# Tuning a minibinder against an Acinetobacter DUF1828 domain-containing protein

Target sequence: MKTFDLVIHTPKNLQEGGDEASGKLTAIQTLIKFDNINWRQLLVRQLQFDGDNASFTVTDLETEQTLKLSLNAFSRSADLEFRIESDIVVITPQKDVFGLITRKIKDYIDFKNIDFGTARQYLLYFLNGESDVLAQCYKQTKVKTSLSH

Starting binder: KYQFYLELLEEFKAEGFKFSEKFAYRFISQAKEFLGKRDARKLLQEILEYAKENGDKELAEIAERFLR

Predicted complex (target, then binder):
Amino acid sequence: MKTFDLVIHTPKNLQEGGDEASGKLTAIQTLIKFDNINWRQLLVRQLQFDGDNASFTVTDLETEQTLKLSLNAFSRSADLEFRIESDIVVITPQKDVFGLITRKIKDYIDFKNIDFGTARQYLLYFLNGESDVLAQCYKQTKVKTSLSH
Amino acid sequence: KYQFYLELLEEFKAEGFKFSEKFAYRFISQAKEFLGKRDARKLLQEILEYAKENGDKELAEIAERFLR
Repeated sequence: MKTFDLVIHTPKNLQEGGDEASGKLTAIQTLIKFDNINWRQLLVRQLQFDGDNASFTVTDLETEQTLKLSLNAFSRSADLEFRIESDIVVITPQKDVFGLITRKIKDYIDFKNIDFGTARQYLLYFLNGESDVLAQCYKQTKVKTSLSH
Repeated sequence: KYQFYLELLEEFKAEGFKFSEKFAYRFISQAKEFLGKRDARKLLQEILEYAKENGDKELAEIAERFLR
């Protein structure tokens, strides 16, 4: 059974402390914690305490991989927006012009502008041990970014 | 879009925070950009009323500037 360590960071003044730590949660318990967060309240606090972002950091105790969901202070969509970072490695083969040499380029997952529903789905992939699905999603964003130049 | 900013305002009221000047300017400017003129004025009137009820002169002045 997969278990997780969880840290929830709440923007606060120095006196009230910012972190709530929970250990050895199941995937379901971790998801319940995420679903019980009043993200709009955290956004208000984050905007009040400039420079300090709310975050939800999960560590898989078996793989020791970590996924961090951070709430962006400003959104162009007038809705909740997240950044999702992880130490999950994404390796992209890159060939030279003639396909003679293949090089492996190491990158780490970093989704910068994710809506709430997608953020929750990505968290669920991580909690179910589906890091390969997350890696594939990230590779697709890299293809689209390359085409813009 | 209006509902999102109204929900944020309700959370602000529930927290009982005084807006920092930077936060107030940025929040109001962002809401004005995305809501259109009529809804932004409606939200600004709610912010102004809240500021007056709580003696927050700084927020009231910022809201009044945006209402002009």

The structures and outcomes here are computed predictions, plausible but never checked by measurement.

## The binder's first two helices

The binder's F23 rests on target L47, and its F34 on target R76. Will the target be bound less tightly after F23S and F34L? No, about equally tightly in the prediction, so the starting design remains the parent, the best design so far. Both replacements keep those partners, and L34 adds target A78, suggesting that neither ring is essential.

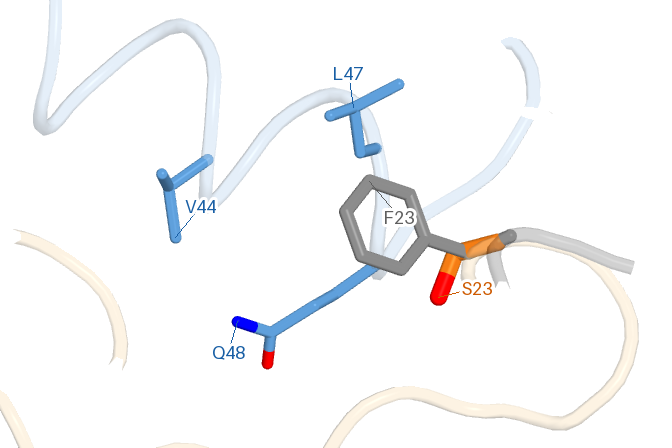
F23S, with the old side chain gray, the new one orange and target V44, L47 and Q48 blue. In every panel, a dashed line is a polar contact in that particular model; the description keeps to bonds found in a majority of the models.

Binder F4 lies against target A78, D79 and L80, while binder R26 forms a salt bridge with target D50 and touches F74. Do F4K and R26V damage the interface? Yes, predicted binding suffers. The binder cannot be placed reliably, perhaps because it loses the ring, the salt bridge or both.

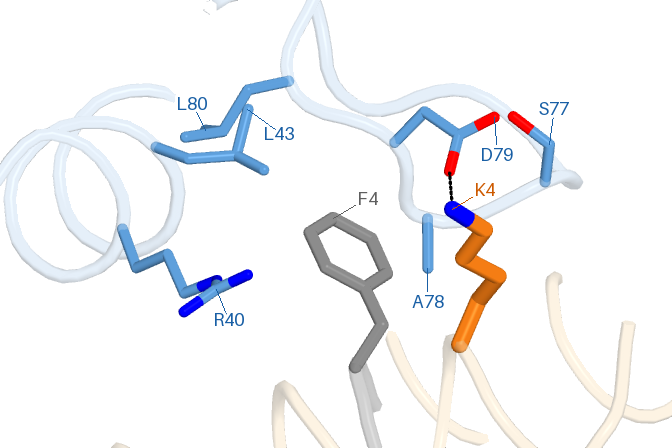
F4K beside target A78, D79 and L80.

Binder E11 hydrogen-bonds to target N38 and touches R40 and Q41. How does predicted affinity respond to E11D? It falls, and the binding geometry becomes uncertain. Aspartate keeps the charge but is one carbon shorter, so reach probably matters here.

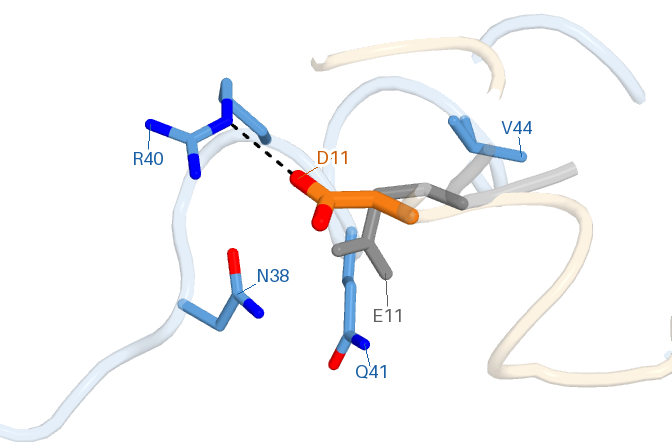
E11D with target N38, R40, Q41 and V44.

## Along the target helix

Binder E15 hydrogen-bonds to target Q41 and pairs with R45. Binder F17 touches target R45, Q48 and F49, and binder Q30 meets target F74. Would you expect E15M, F17E and Q30N to loosen the hold? No, the modelled hold tightens, and this becomes the parent. M15 lies across target Q41, V44 and R45, E17 takes over the R45 salt bridge, and N30 stays on F74. Covering hydrophobic V44 while keeping a charge pair may help, though no mutation earns the credit alone.

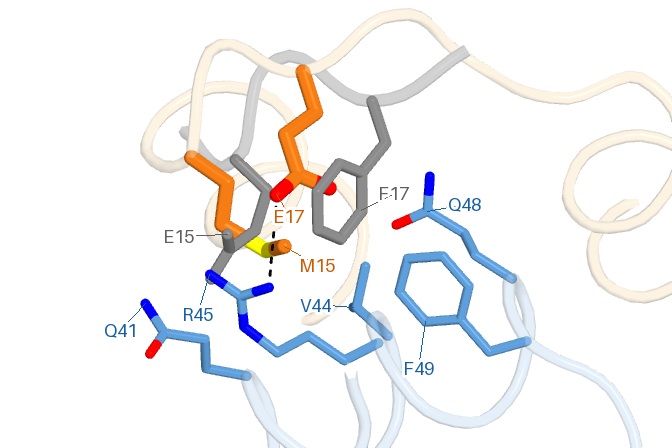
E15M and F17E with target Q41, V44, R45, Q48 and F49.

Binder Q3 has no steady partner, while F12 and M15 both touch target V44. Will binding be less tight after Q3R, F12H and M15E? Yes, it is predicted to weaken, and the new contacts are unclear. Restoring E15 removes methionine's nonpolar surface and puts a negative charge near the binder's own E17, either of which could hurt.

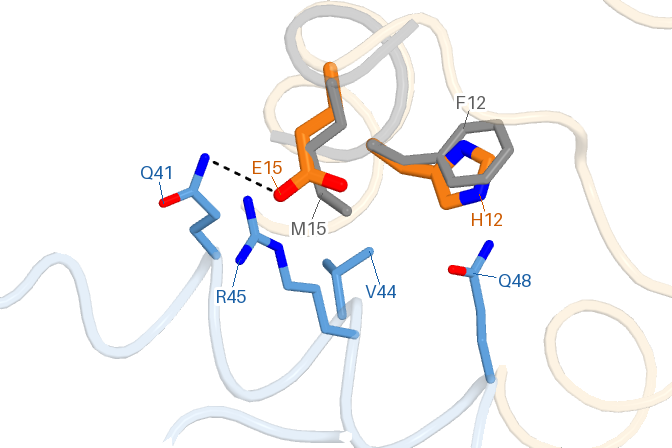
M15E and F12H with target Q41, V44, R45 and Q48.

Binder F12 sits on target V44, binder S20 grazes target Q48, and binder A63 makes no lasting contact. Do F12H, S20T and A63V harm the interface? No, computed binding holds, and the parent stays. H12 keeps V44 and T20 settles against Q48, but binder L8 loses V44, so gains and losses may cancel.

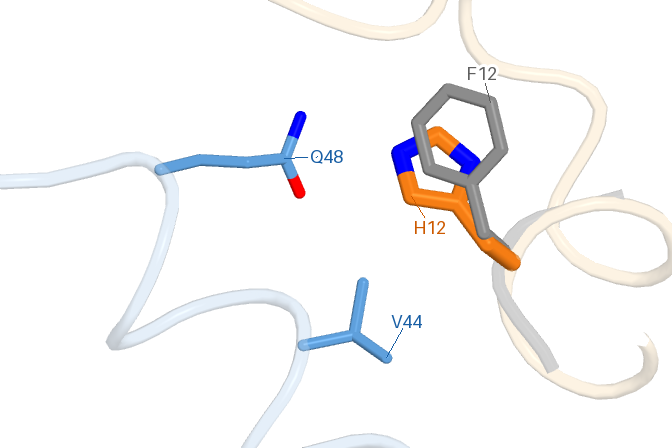
F12H beside target V44 and Q48.

Binder K1 touches target A78, binder E7 pairs with target R40, and binder L8 nestles among target R40, L43, V44 and F74. What do K1R, E7G and L8K do to predicted affinity? It falls sharply, leaving no dependable binding arrangement. Likely costs are a charge in a largely hydrophobic patch and a glycine that both removes a salt bridge and destabilizes helices.

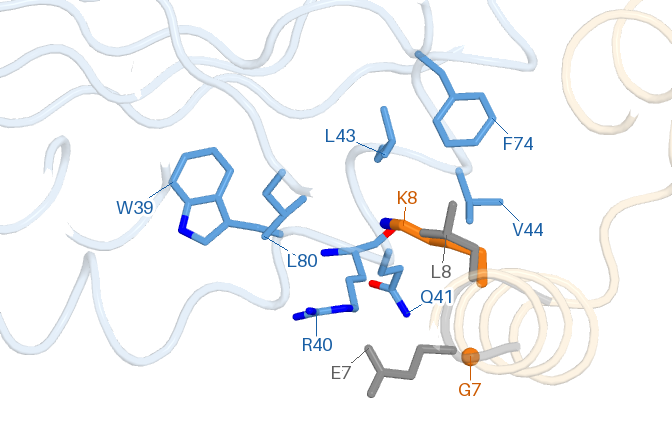
L8K and E7G laid onto the parent's pose, near target R40, L43, V44 and F74.

## Around the target's F74 to L80 loop

The binder's K1, F12 and F34 touch target A78, V44 and R76, respectively. Would K1M, F12T and F34Y loosen the hold? Yes, the predicted hold loosens. There are no trustworthy contacts to explain why, although threonine generally suits helices poorly.

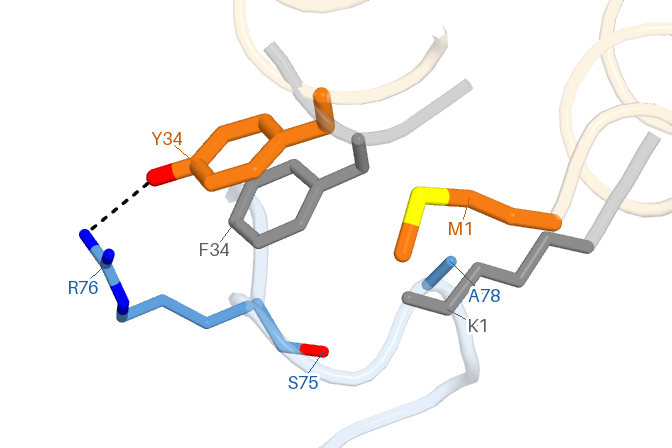
K1M and F34Y with target S75, R76 and A78.

Binder F4 now contacts target R40, F74, A78, D79 and L80, and binder K22 forms a salt bridge with target D50. Will the target be held less tightly after F4D and K22G? Yes, far less tightly in the prediction, with no clear placement. Aspartate probably sits badly among nonpolar groups and near acidic D79, while glycine cannot pair with D50.

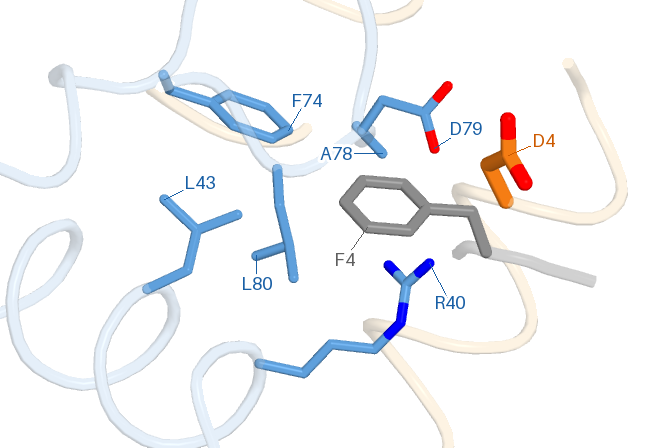
F4D among target R40, F74, D79 and L80.

Binder F34 leans on target R76, while the binder's L6 and E10 have no steady partners. Do L6V, E10D and F34V damage the interface? No, predicted binding benefits, and all three carry forward. V34 still touches R76, binder E33 gains a salt bridge to it, and binder S20 hydrogen-bonds to target Q48. Less favorably, binder E17 approaches the like-charged target E16. A smaller residue at 34 may help R76 reach E33, but the mutations' effects cannot be separated.

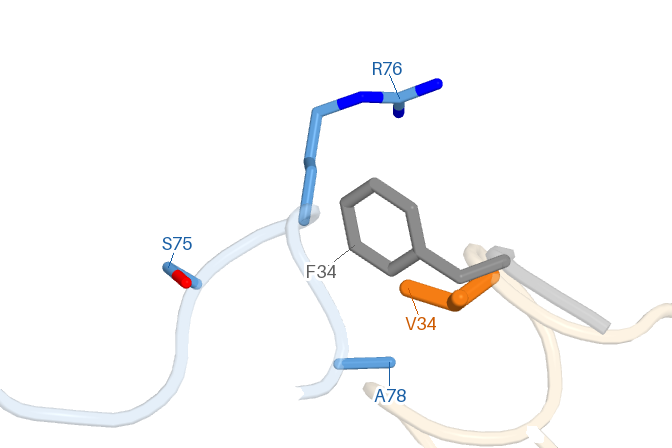
F34V with target S75, R76 and A78.

Binder F4 touches target L43 and the loop, binder M15 spans target Q41, V44 and R45, and binder F23 covers target V44, L47 and Q48. Where does predicted affinity go with F4R, M15L and F23V? Steeply down, and the complex is poorly defined. As with lysine and aspartate, a charge at position 4 accompanies a loss, though always alongside other mutations.

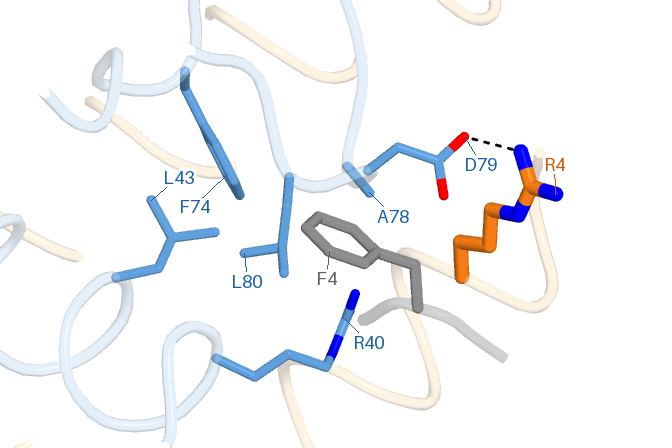
F4R among target L43, F74, A78 and L80.

The parent therefore still has F4 against target L43 and the loop, while its D39 makes no regular contact. Would you expect F4Y and D39E to loosen the hold? No, the computed hold tightens, giving a new parent. Y4 keeps target A78, D79 and L80 but leaves L43 and F74, and binder Y5 and L8 also lose F74. Binder E17 is no longer close to target E16, which may ease repulsion, but the contacts explain little of the gain.

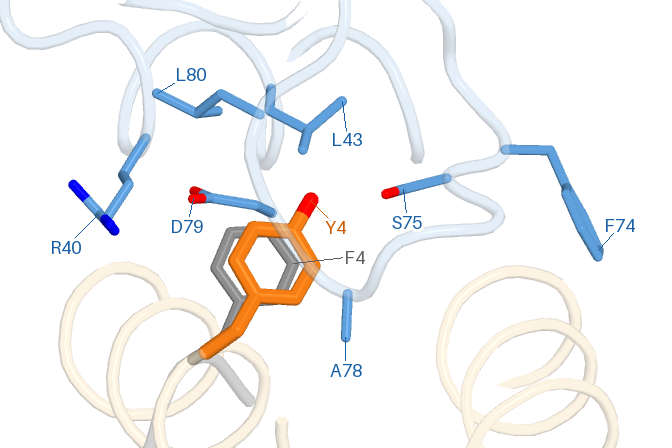
F4Y with target F74, A78, D79 and L80.

## Across the target's helix and loops

Binder Y5 touches target A78, binder E11 hydrogen-bonds to target N38, and binder E17 pairs with target R45. Will binding be less tight after Y5T, E11R and E17N? Yes, it is predicted to be much weaker, with no reliable fit. Removing two acids and adding arginine probably suits a helix bearing target R40 and R45 poorly.

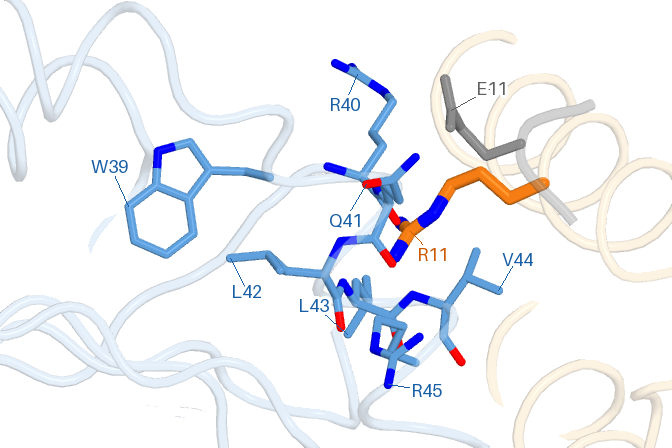
E11R laid onto the parent's pose, beside target R40, Q41, V44 and R45.

Binder V34 rests against target R76. Does V34W hurt the interface? Yes, modelled binding suffers badly. W34 keeps R76 and even hydrogen-bonds to the backbone of target S75, so its contacts do not explain the loss. The bulky ring may simply be hard to accommodate.

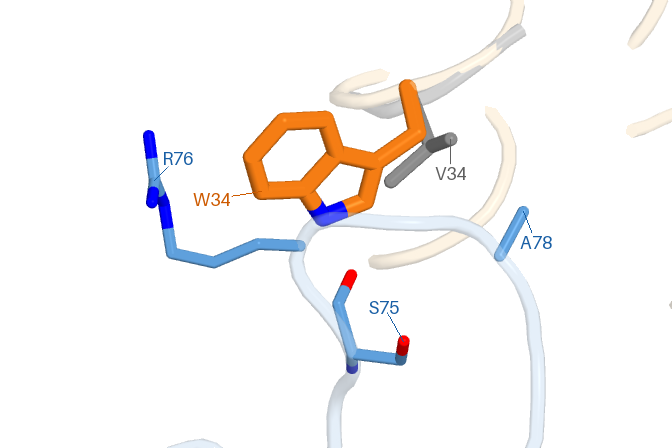
V34W with target S75, R76 and A78.

Binder K1 brushes target S77 and A78, while binder E11 bonds to target N38 and touches Q41 and V44. How does predicted affinity change with K1W and E11Y? It drops a long way, and the binder's position becomes uncertain. Losing glutamate is a plausible cause, consistent with the earlier rounds at position 11, though W1 may contribute.

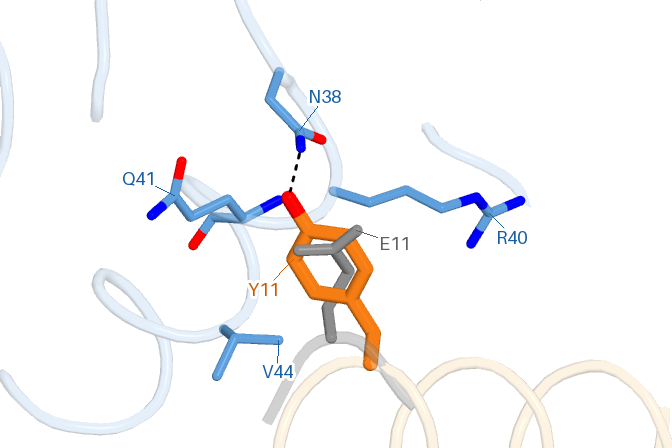
E11Y with target N38, R40, Q41 and V44.

Binder Y5 meets target A78, and binder M15 covers target Q41, V44 and R45. Would Y5F and M15T loosen the hold? No, the predicted hold is about unchanged, and the parent is kept. F5 only skims A78, and T15 has no steady partner. New contacts from binder Y4 to target S75 and binder S20 to target Q48 may compensate.

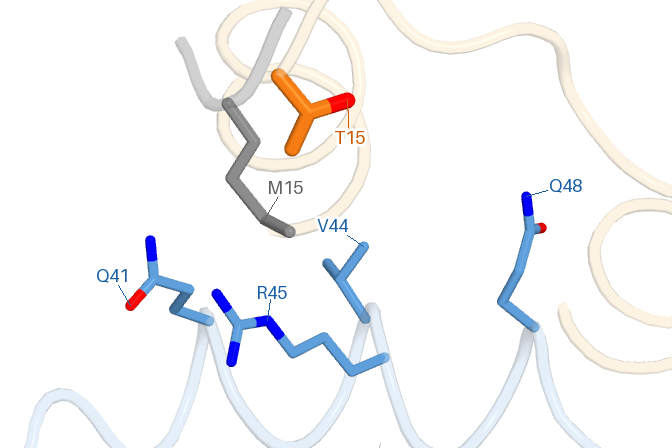
M15T with target Q41, V44, R45 and Q48.

Binder F12 still lies on target V44. Will the target be bound less tightly after F12H alone? No, more tightly in the prediction, and the mutation is kept. H12 retains V44, binder Y4 gains target S75, and binder R26 reaches target F74 and hydrogen-bonds to the backbone of F49. The smaller ring may let the binder seat better. In earlier rounds, the accompanying mutations or a different parent may have hidden this benefit.

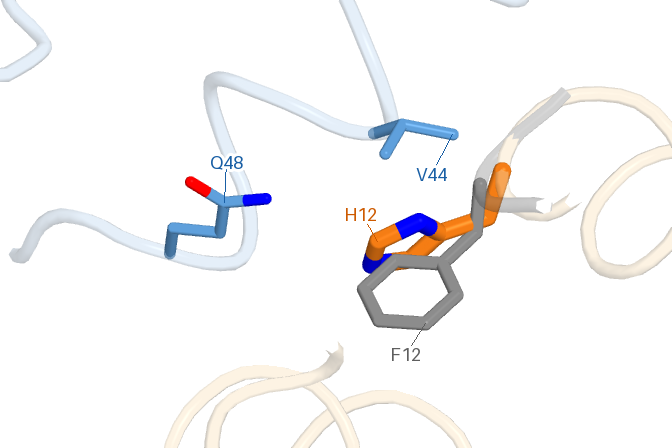
F12H next to target V44 and Q48.

## The whole interface

The best design carries F4Y, L6V, E10D, F12H, E15M, F17E, Q30N, F34V and D39E. It is predicted to bind far better than the start, through a confidently modelled interface.

Its sequence: KYQYYVELLDEHKAMGEKFSEKFAYRFISNAKEVLGKREARKLLQEILEYAKENGDKELAEIAERFLR

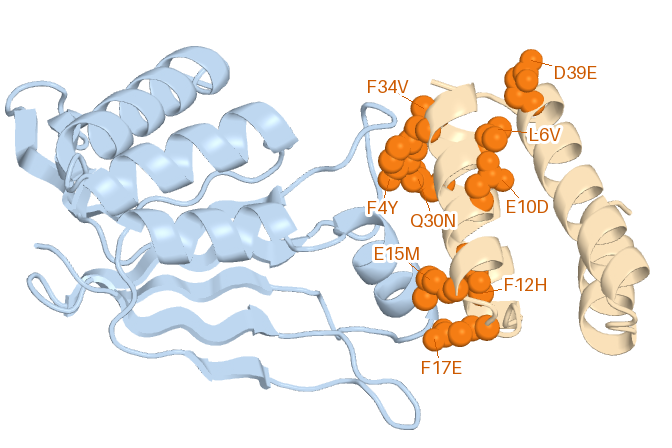
The final complex, with the target pale blue, the binder pale orange and mutated side chains as orange spheres.

The predictions favor an aromatic residue at binder position 4 against target A78 to L80, a hydrophobic one at 8 against target L43, and glutamate at 11 to reach target N38 and Q41. Histidine beats phenylalanine at 12, and valine is much preferred to tryptophan at 34. Binder positions 15 and 23 appear more forgiving.

Around this core, the favored design matches charges: binder E7 and E17 pair with target R40 and R45, and binder K22 and R26 with target D50. Single mutations argue against shortening E11 or placing a very bulky ring at 34. Combined mutations suggest also avoiding charges at 4 and 8, arginine or tyrosine at 11, and glycine in place of a helical salt-bridge partner.